# Side-chain replacements in a minibinder against a DUF2513 protein

The target was a DUF2513 domain-containing protein from the Terrabacteria group. Its binding site consisted mainly of short strands and neighbouring loops, where acidic side chains lay among threonines, a histidine and several hydrophobic residues.

Target sequence: MELKHECVREVLLVIEKEHTLHGTLENAVFENNISEFSNEDIEYCLRLLNNAKYLTAEFTMDGYIVYGMTFEGHSLLDSIRNNTVWEETQDRVKRFGSISIPVLQQLASSISKKLLGLE

Starting sequence of the 78-residue binder: MTPSEIALKEFTAAFKKVRKILRDTEAAIKDSLREKGGSEEAVDAVLLAFRHLKRASTQGALAVEAKLQEEIAKEKAQ

Predicted structure:
């Protein structure tokens, strides 16, 4: 199953949009707000983000519950939300085919720092 | 189907109903509080309570699923 970076970005954006401090997000929230990716793609992204500790969630045979983003998840989203940063990040990634989410975040953060004049 | 496969199927269907009840009850109480002028602190307390219930019920369901999958493997090895 391929990790689709645009799906990762969309999932994090949905969490930010719909999250409340103590609320939970279930299947329908993602499935109704993300039409360009299959339900299987969405769950795969959530499983990987949870395993990497960017969010907390639980997965059953019936579906999933997302409890929220971690600090690291907010940092990842902040690094990839800007369209200019995202487009440049994706252009650089094309040569490698597939990279891990932590490496994606590092690349996006570097590009973002340069655009802000911090490097 | 083995007896454990049947039980897992029936448990999954029952748990789906439990999740729906928790979801619908949370929404109903939240909406009632806001309609009647309840504070956002009261709404947040309801959300927190249901978060705990959802987490506990999900953990119980995962334990049941794990046990039944174990039994299915034993039944199919015979």
């Amino acid at each position: 199953m391929e990790l689709k970076h645009e799906c990762v970005r969309e999932v994090l954006l949905v969490i930010e949009k719909e999250h409340t401090l103590h609320g939970t997000l279930e299947n329908a929230v993602f499935e109704n707000n993300i039409s360009e990716f299959s339900n299987e793609d969405i769950e795969y992204c959530l499983r990987l983000l949870n395993n990497a500790k960017y969010l907390t969630a639980e997965f059953t045979m019936d579906g999933y519950i997302v409890y929220g983003m971690t600090f690291e998840g907010h940092s990842l989203l902040d690094s990839i939300r800007n369209n200019t940063v995202w487009e440049e990040t994706q252009d650089r990634v094309k040569r490698f085919g597939s990279i891990s989410i932590p490496v994606l975040q590092q690349l996006a953060s570097s590009i973002s720092k340069k655009l802000l004049g911090l490097e | 189907m083995t007896p454990s496969e049947i039980a897992l199927k029936e448990f999954t269907a029952a748990f789906k109903k439990v999740r729906k009840i928790l979801r619908d009850t949370e929404a109903a109480i939240k909406d009632s509080l806001r309609e009647k002028g309840g504070s956002e602190e009261a709404v947040d307390a309801v959300l927190l309570a249901f978060r705990h219930l959802k987490r506990a019920s999900t953990q119980g369901a995962l334990a049941v699923e794990a046990k039944l999958q174990e039994e299915i493997a034993k039944e199919k090895a015979q």

All structures and binding outcomes described here were computed predictions, not measurements.

The binder initially met the site with two helices. The first faced target Glu26, Met61 and Asp62, while the second ran from target His22 and Thr24 past Tyr67 and Glu58 to Thr60 and Met61. Each variant was made from the template, meaning the best design at that point, and its replacements were carried forward only if it ranked higher.

## The second helix and the target's strands

D44T/T58V was likely a wash, and the template stayed unchanged. Binder Thr44 still touched target His22 but lacked the aspartate's hydrogen bond, while binder Val58 kept the contact with target Glu58 and also reached Thr60. Binder Arg51 and Gln59 lost some packing, so gains and losses may have cancelled.

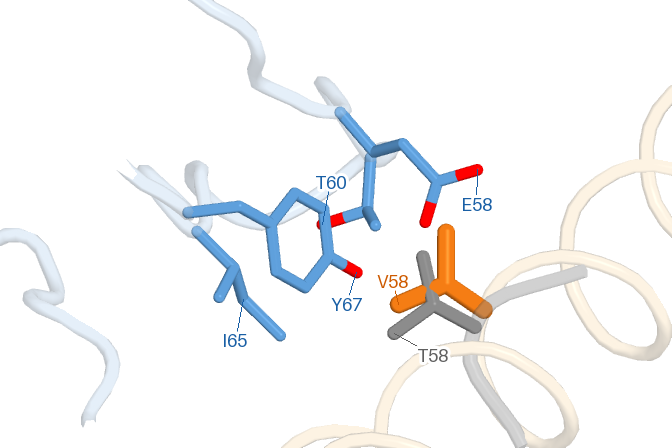
T58V is shown with the old side chain in gray, the new one in orange, and target Glu58, Thr60, Ile65 and Tyr67 in blue. Each close-up shows one of several predicted models, with close polar atoms joined by dashes; the discussion ignores those that don't recur across predictions.

With R55W in the binder, the complex was predicted to be less stable. Binder Arg55 had rested against target Tyr67, and the tryptophan variant could not be placed reliably. A rigid, neutral ring may have suited this spot less well than a flexible cation close to target Glu58.

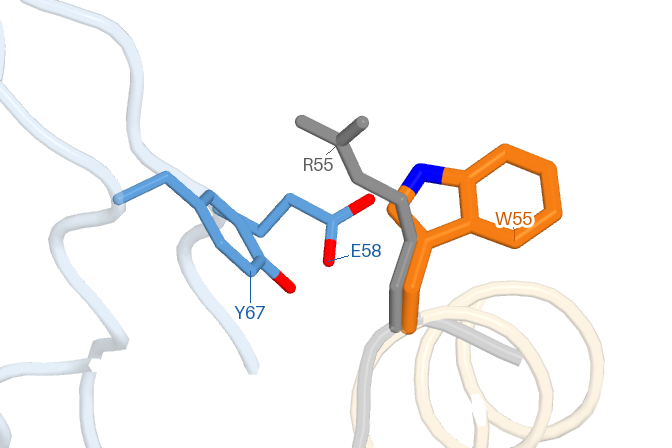
R55W is shown beside target Glu58 and Tyr67.

## The acidic patch and its surroundings

The sequence containing F15D was predicted to bind more tightly and became the template. Binder Phe15 had only grazed target Thr60, whereas the aspartate lay against target Asp62, despite their like charges. Binder Thr12 gained a contact with that same residue, binder Lys16 formed a backbone hydrogen bond to it, and binder Lys54 reached target Ile65. These surrounding gains may have outweighed the repulsion.

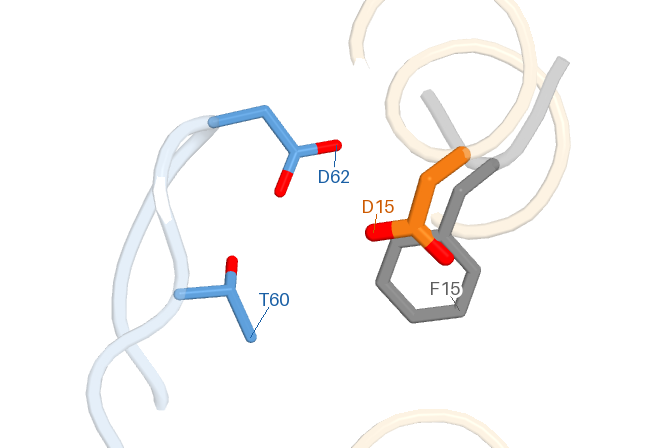
F15D is shown with target Thr60 and Asp62.

Relative to the template, R19V/R55E made a far poorer predicted binder, with no dependable binding geometry. Binder Arg19 had formed a salt bridge with target Glu26 and hydrogen bonds to target Asn27 and the backbone of Asp62 and Tyr64. Valine could supply none of these, and glutamate at binder position 55 brought negative charge toward an already acidic surface. Either replacement could have been responsible.

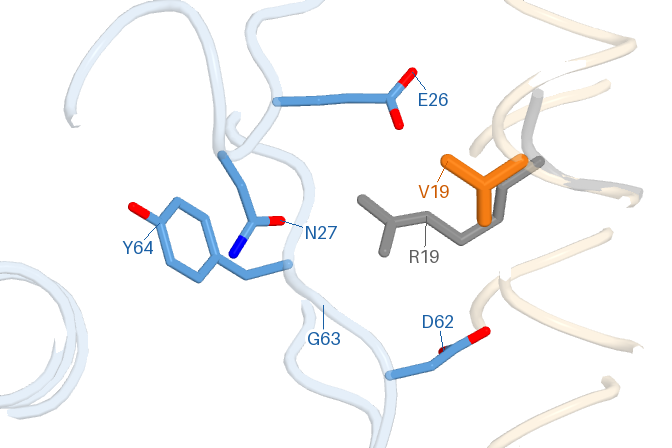
R19V is overlaid on the template's pose, among target Glu26, Asn27, Asp62, Gly63 and Tyr64.

## Packing around target Glu58, Thr60 and His22

L48M/L62M was likely an improvement, and both replacements were carried forward. Binder Met48 lay against target His22 as the leucine had. At binder position 62, the contact moved from target Thr60 to Glu58, and binder Thr58 gained a contact with target Ile65. The longer, unbranched methionine may have followed the surface more closely, although this variant did not separate the two replacements.

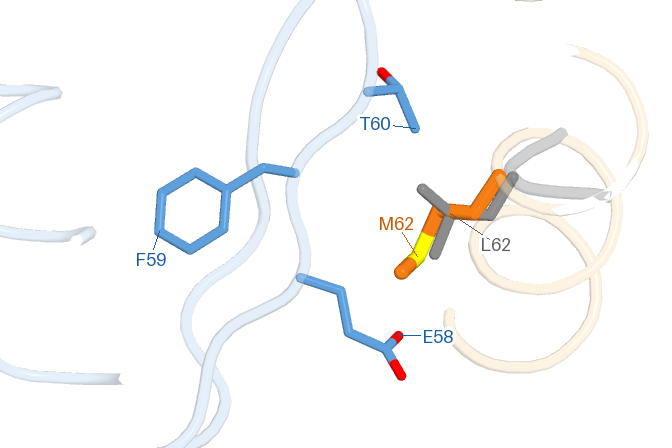
L62M is shown against target Glu58, Phe59 and Thr60.

Once the binder acquired the reversion M62L, the complex was expected to be far less stable. Binder Met62 had leaned on target Glu58, and without it no convincing arrangement emerged. This single replacement supported methionine in the current background. Earlier templates had docked with leucine here, however, so the contacts did not explain the size of the loss.

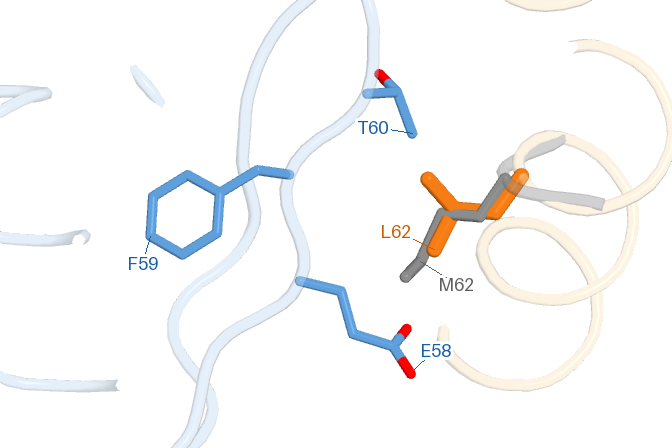
M62L is shown alongside target Glu58, Phe59 and Thr60.

The sequence containing T58Y bound with about the same modelled tightness and was not kept. Binder Thr58 had touched target Glu58 and Ile65. Tyrosine also reached target Glu26, Thr60 and Tyr64, hydrogen bonding to Glu26 and the Tyr64 backbone. Meanwhile, binder Arg19 lost its salt bridge to target Glu26, and binder Asp15 and Lys16 lost interactions with target Asp62. The larger ring apparently gained its contacts at the first helix's expense.

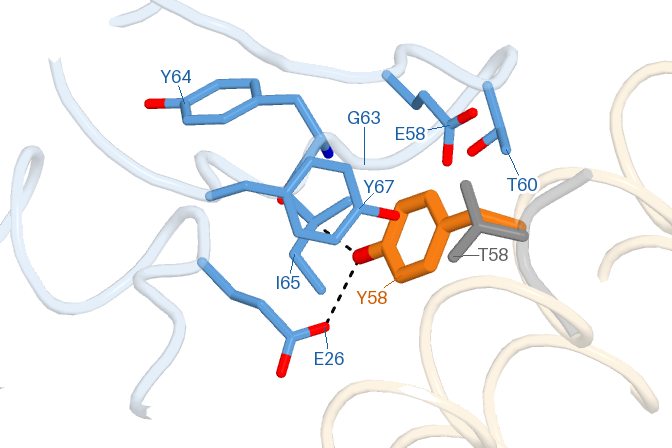
T58Y is shown among target Glu26, Glu58, Thr60, Tyr64 and Ile65.

Compared with the template, D15F/L47T gave a better predicted binder, which took its place. The restored binder Phe15 now sat against target Thr60, and binder Thr47 kept the leucine's contact with target His22. Binder Lys16 lost its backbone hydrogen bond, but target Asp62 was no longer close to negative charges at binder positions 15 and 65. Reduced repulsion may have helped. Yet the opposite replacement at position 15 had been favored earlier, so either that preference depended on the background or Thr47 supplied the gain.

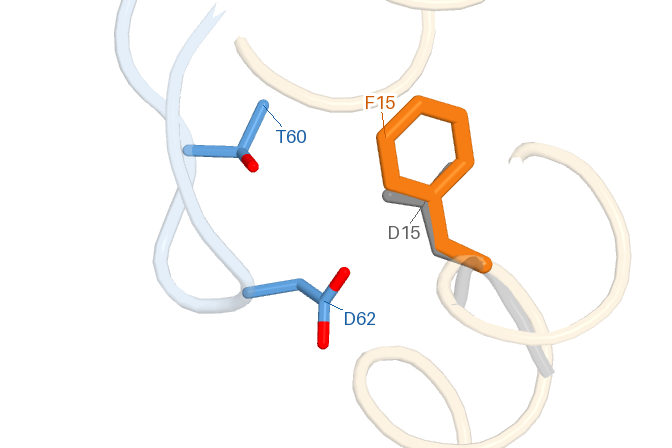
D15F is shown with target Thr60 and Asp62.

## Polar contacts along both helices

R19D/R23A was likely a large setback. Both binder arginines had formed salt bridges with target Glu26, and Arg19 had also paired with target Asp62. The variant, which found no well-defined position on the target, removed both positive charges and put a carboxylate in place of one. Lost charge complementarity was a plausible cause, though the share of each replacement remained unknown.

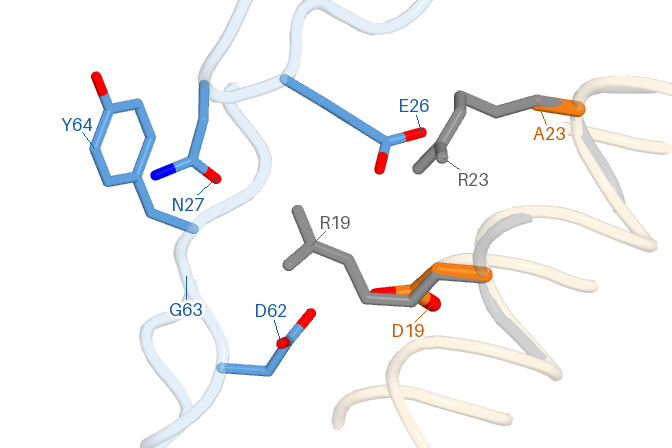
R19D/R23A is overlaid on the template's pose, near target Glu26, Asn27, Asp62 and Tyr64.

With F15Q/Q59R, the complex was computed to be less stable. Binder Arg59 exchanged the glutamine's hydrogen bond to target Glu58 for a salt bridge, and binder Gln15 touched target Asp62 instead of Thr60. Target Asp62 also lost its contact with binder Lys16 and again lay near the like charge of binder Glu65. Whatever the new salt bridge contributed, it seemed insufficient to offset the changes around this loop.

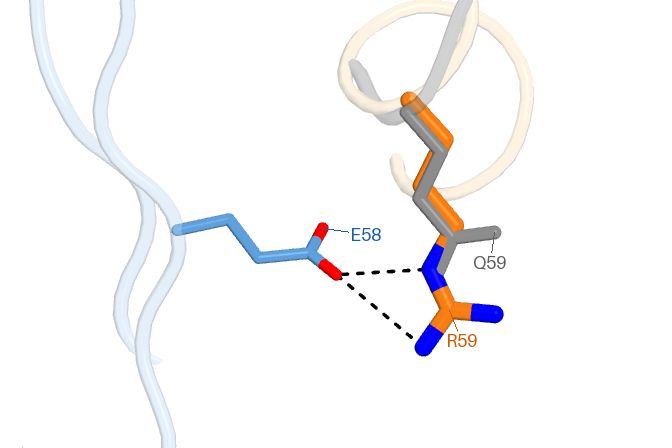
Q59R is shown next to target Glu58.

The sequence containing K16N/K54P was predicted to bind far more loosely, and its placement was uncertain. Binder Lys16 had lain against target Asp62, while binder Lys54 had hydrogen bonded to target Thr24 and touched Ile65. Both new side chains were shorter. Proline, which lacks a backbone amide hydrogen, may also have distorted the second helix in the middle of its binding face.

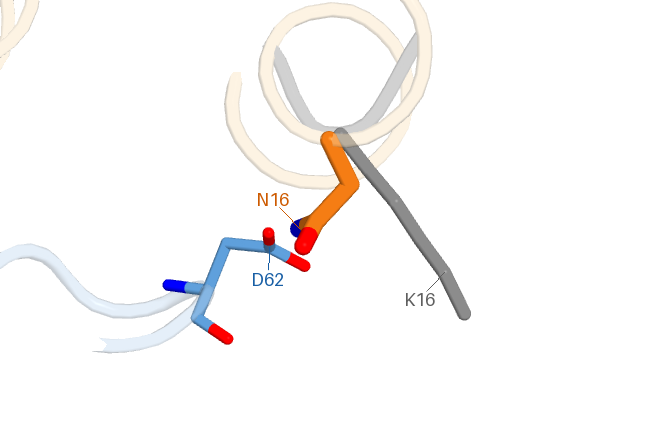
K16N is overlaid on the template's pose, beside target Asp62.

## The strand and loop from target Glu58 to Asp62

Relative to the template, M62L/E70K produced a much poorer predicted binder. Binder Leu62 touched target Thr60 instead of Glu58, and binder position 70 made no lasting contact with either side chain. Binder Phe15 lost target Thr60, binder Arg19 lost its hydrogen bond to the target Asp62 backbone, and binder Arg55 lost its salt bridge with target Glu58. Together with the earlier reversion, this suggested that Met62 helped seat both helices, although an effect of E70K could not be excluded.

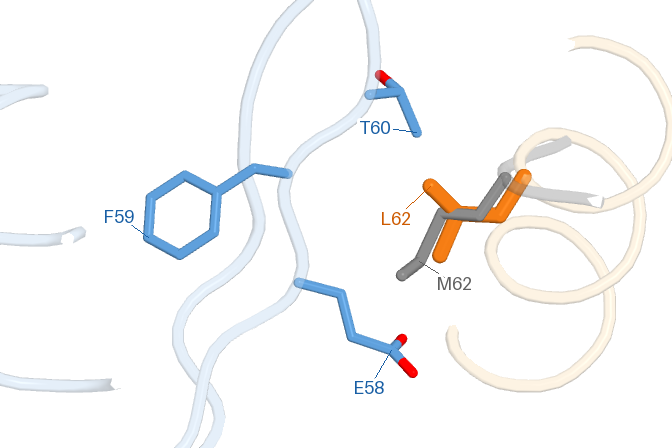
M62L is shown with target Glu58, Phe59 and Thr60.

T12L/E65S was likely a severe setback, and no reliable complex was obtained. Binder Thr12 had touched target Met61 and Asp62. Binder Glu65 had lain along target Thr60 and Met61, hydrogen bonding to the latter's backbone. Serine was probably too short to preserve that bond, and leucine may have crowded the same loop.

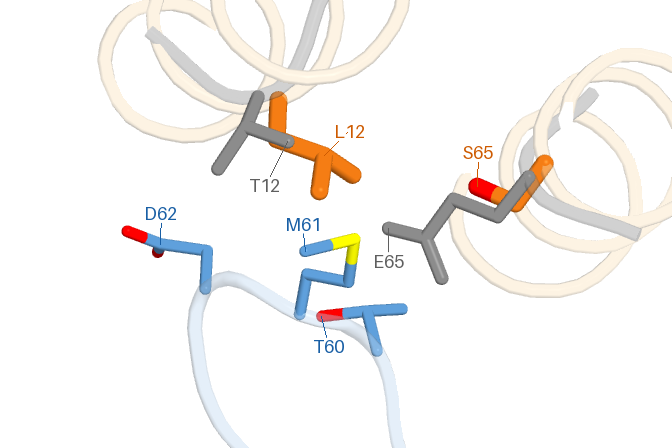
T12L/E65S is overlaid on the template's pose, around target Thr60, Met61 and Asp62.

When the binder took on R55N/E65Y, the complex was expected to be far less stable, and its geometry could not be established. Asparagine lacked the charge and reach with which binder Arg55 had engaged target Glu58 and Tyr67. Tyrosine may have been too bulky to meet the target Met61 backbone as binder Glu65 had. The two effects could not be separated.

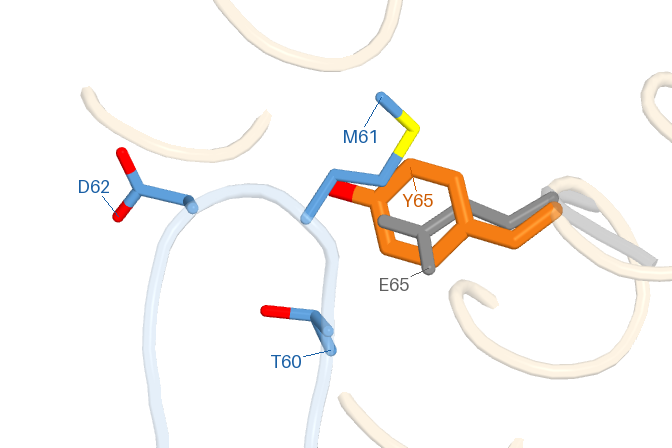
E65Y is overlaid on the template's pose, near target Thr60, Met61 and Asp62.

The sequence containing R55K/Q59A was modelled as binding more loosely. Binder Lys55 still touched target Tyr67 but lacked the salt bridge to Glu58, which binder Ala59 only brushed where glutamine had made a hydrogen bond. Binder Leu8, Phe15 and Arg19 also lost interactions with the target's Thr60 to Asp62 segment. Positive charge alone therefore seemed unable to preserve the hold on target Glu58, at least without the glutamine.

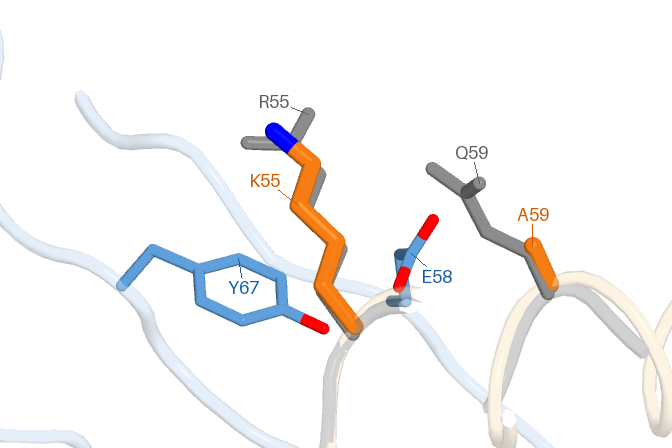
R55K/Q59A is shown with target Glu58 and Tyr67.

## The flanks at target Met61 and His22

Against the template, L8F/R51T gave a roughly equivalent predicted binder and was not adopted. Binder Phe8 kept the leucine's contact with target Met61. Binder Arg51 had spanned target His22, Thr24 and Tyr67 and bonded to the backbone of Gly23 and Tyr67, whereas threonine touched Thr24 and bonded to the His22 backbone. That bond may have offered some compensation. Binder Arg55 also lost its salt bridge, suggesting that this pairing was not indispensable.

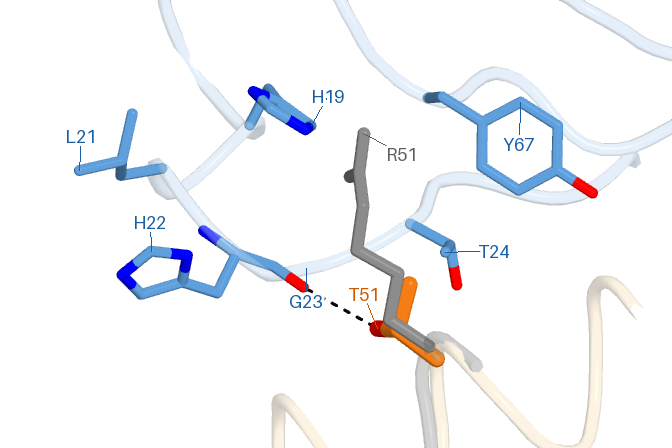
R51T is shown among target His22, Gly23, Thr24 and Tyr67.

M48Q was likely neutral, leaving the template in place. Binder Gln48 rested on target His22 as the methionine had, and binder Asp44 gained a hydrogen bond to the same histidine. This position appeared to accept a polar side chain of similar length.

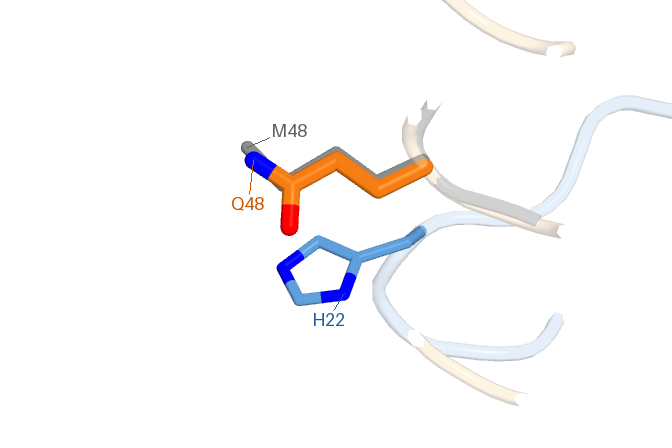
M48Q is shown beside target His22.

## The interface as a whole

The best design was the template established by D15F/L47T, and its predicted binding ranked far above that of the start. Because binder position 15 had returned to phenylalanine, its net replacements were L47T/L48M/L62M.

Final sequence: MTPSEIALKEFTAAFKKVRKILRDTEAAIKDSLREKGGSEEAVDAVTMAFRHLKRASTQGAMAVEAKLQEEIAKEKAQ

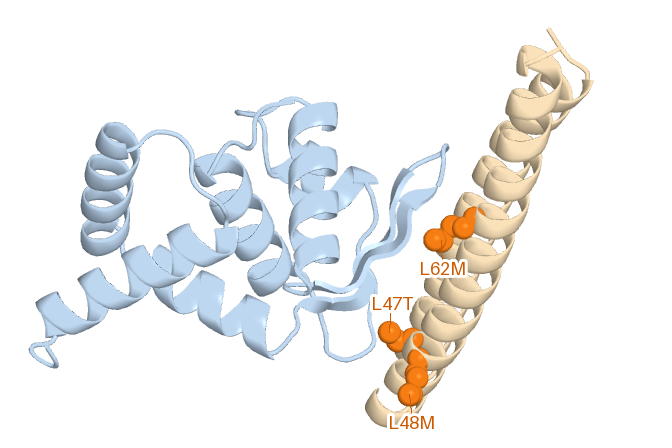
The whole final complex is shown with the target in pale blue, the binder in pale orange, and the side chains that differ from the start as orange spheres.

The predictions favored a binder that met the target's acidic residues with long cationic or hydrogen-bonding side chains: Arg19 and Arg23 at the patch formed by target Glu26 and Asp62, and Arg55 and Gln59 at target Glu58. They also favored keeping binder Thr12, Lys16 and Glu65 around the target's Met61 and Asp62 loop, and binder Lys54 at target Thr24. Most of this evidence came from paired replacements. The clearest individual preferences were for flexible methionine over leucine at binder position 62 and for arginine over tryptophan at 55.

Binder positions 8, 44, 48, 51 and 58 tolerated the alternatives tried, although extra contacts there did not necessarily improve predicted binding. Binder Phe15 was favored together with Thr47, but not in every background. The predictions argued against stripping or reversing the positive charges facing the acidic residues, placing proline in the second helix, and exchanging binder Glu65 for a much shorter or bulkier side chain.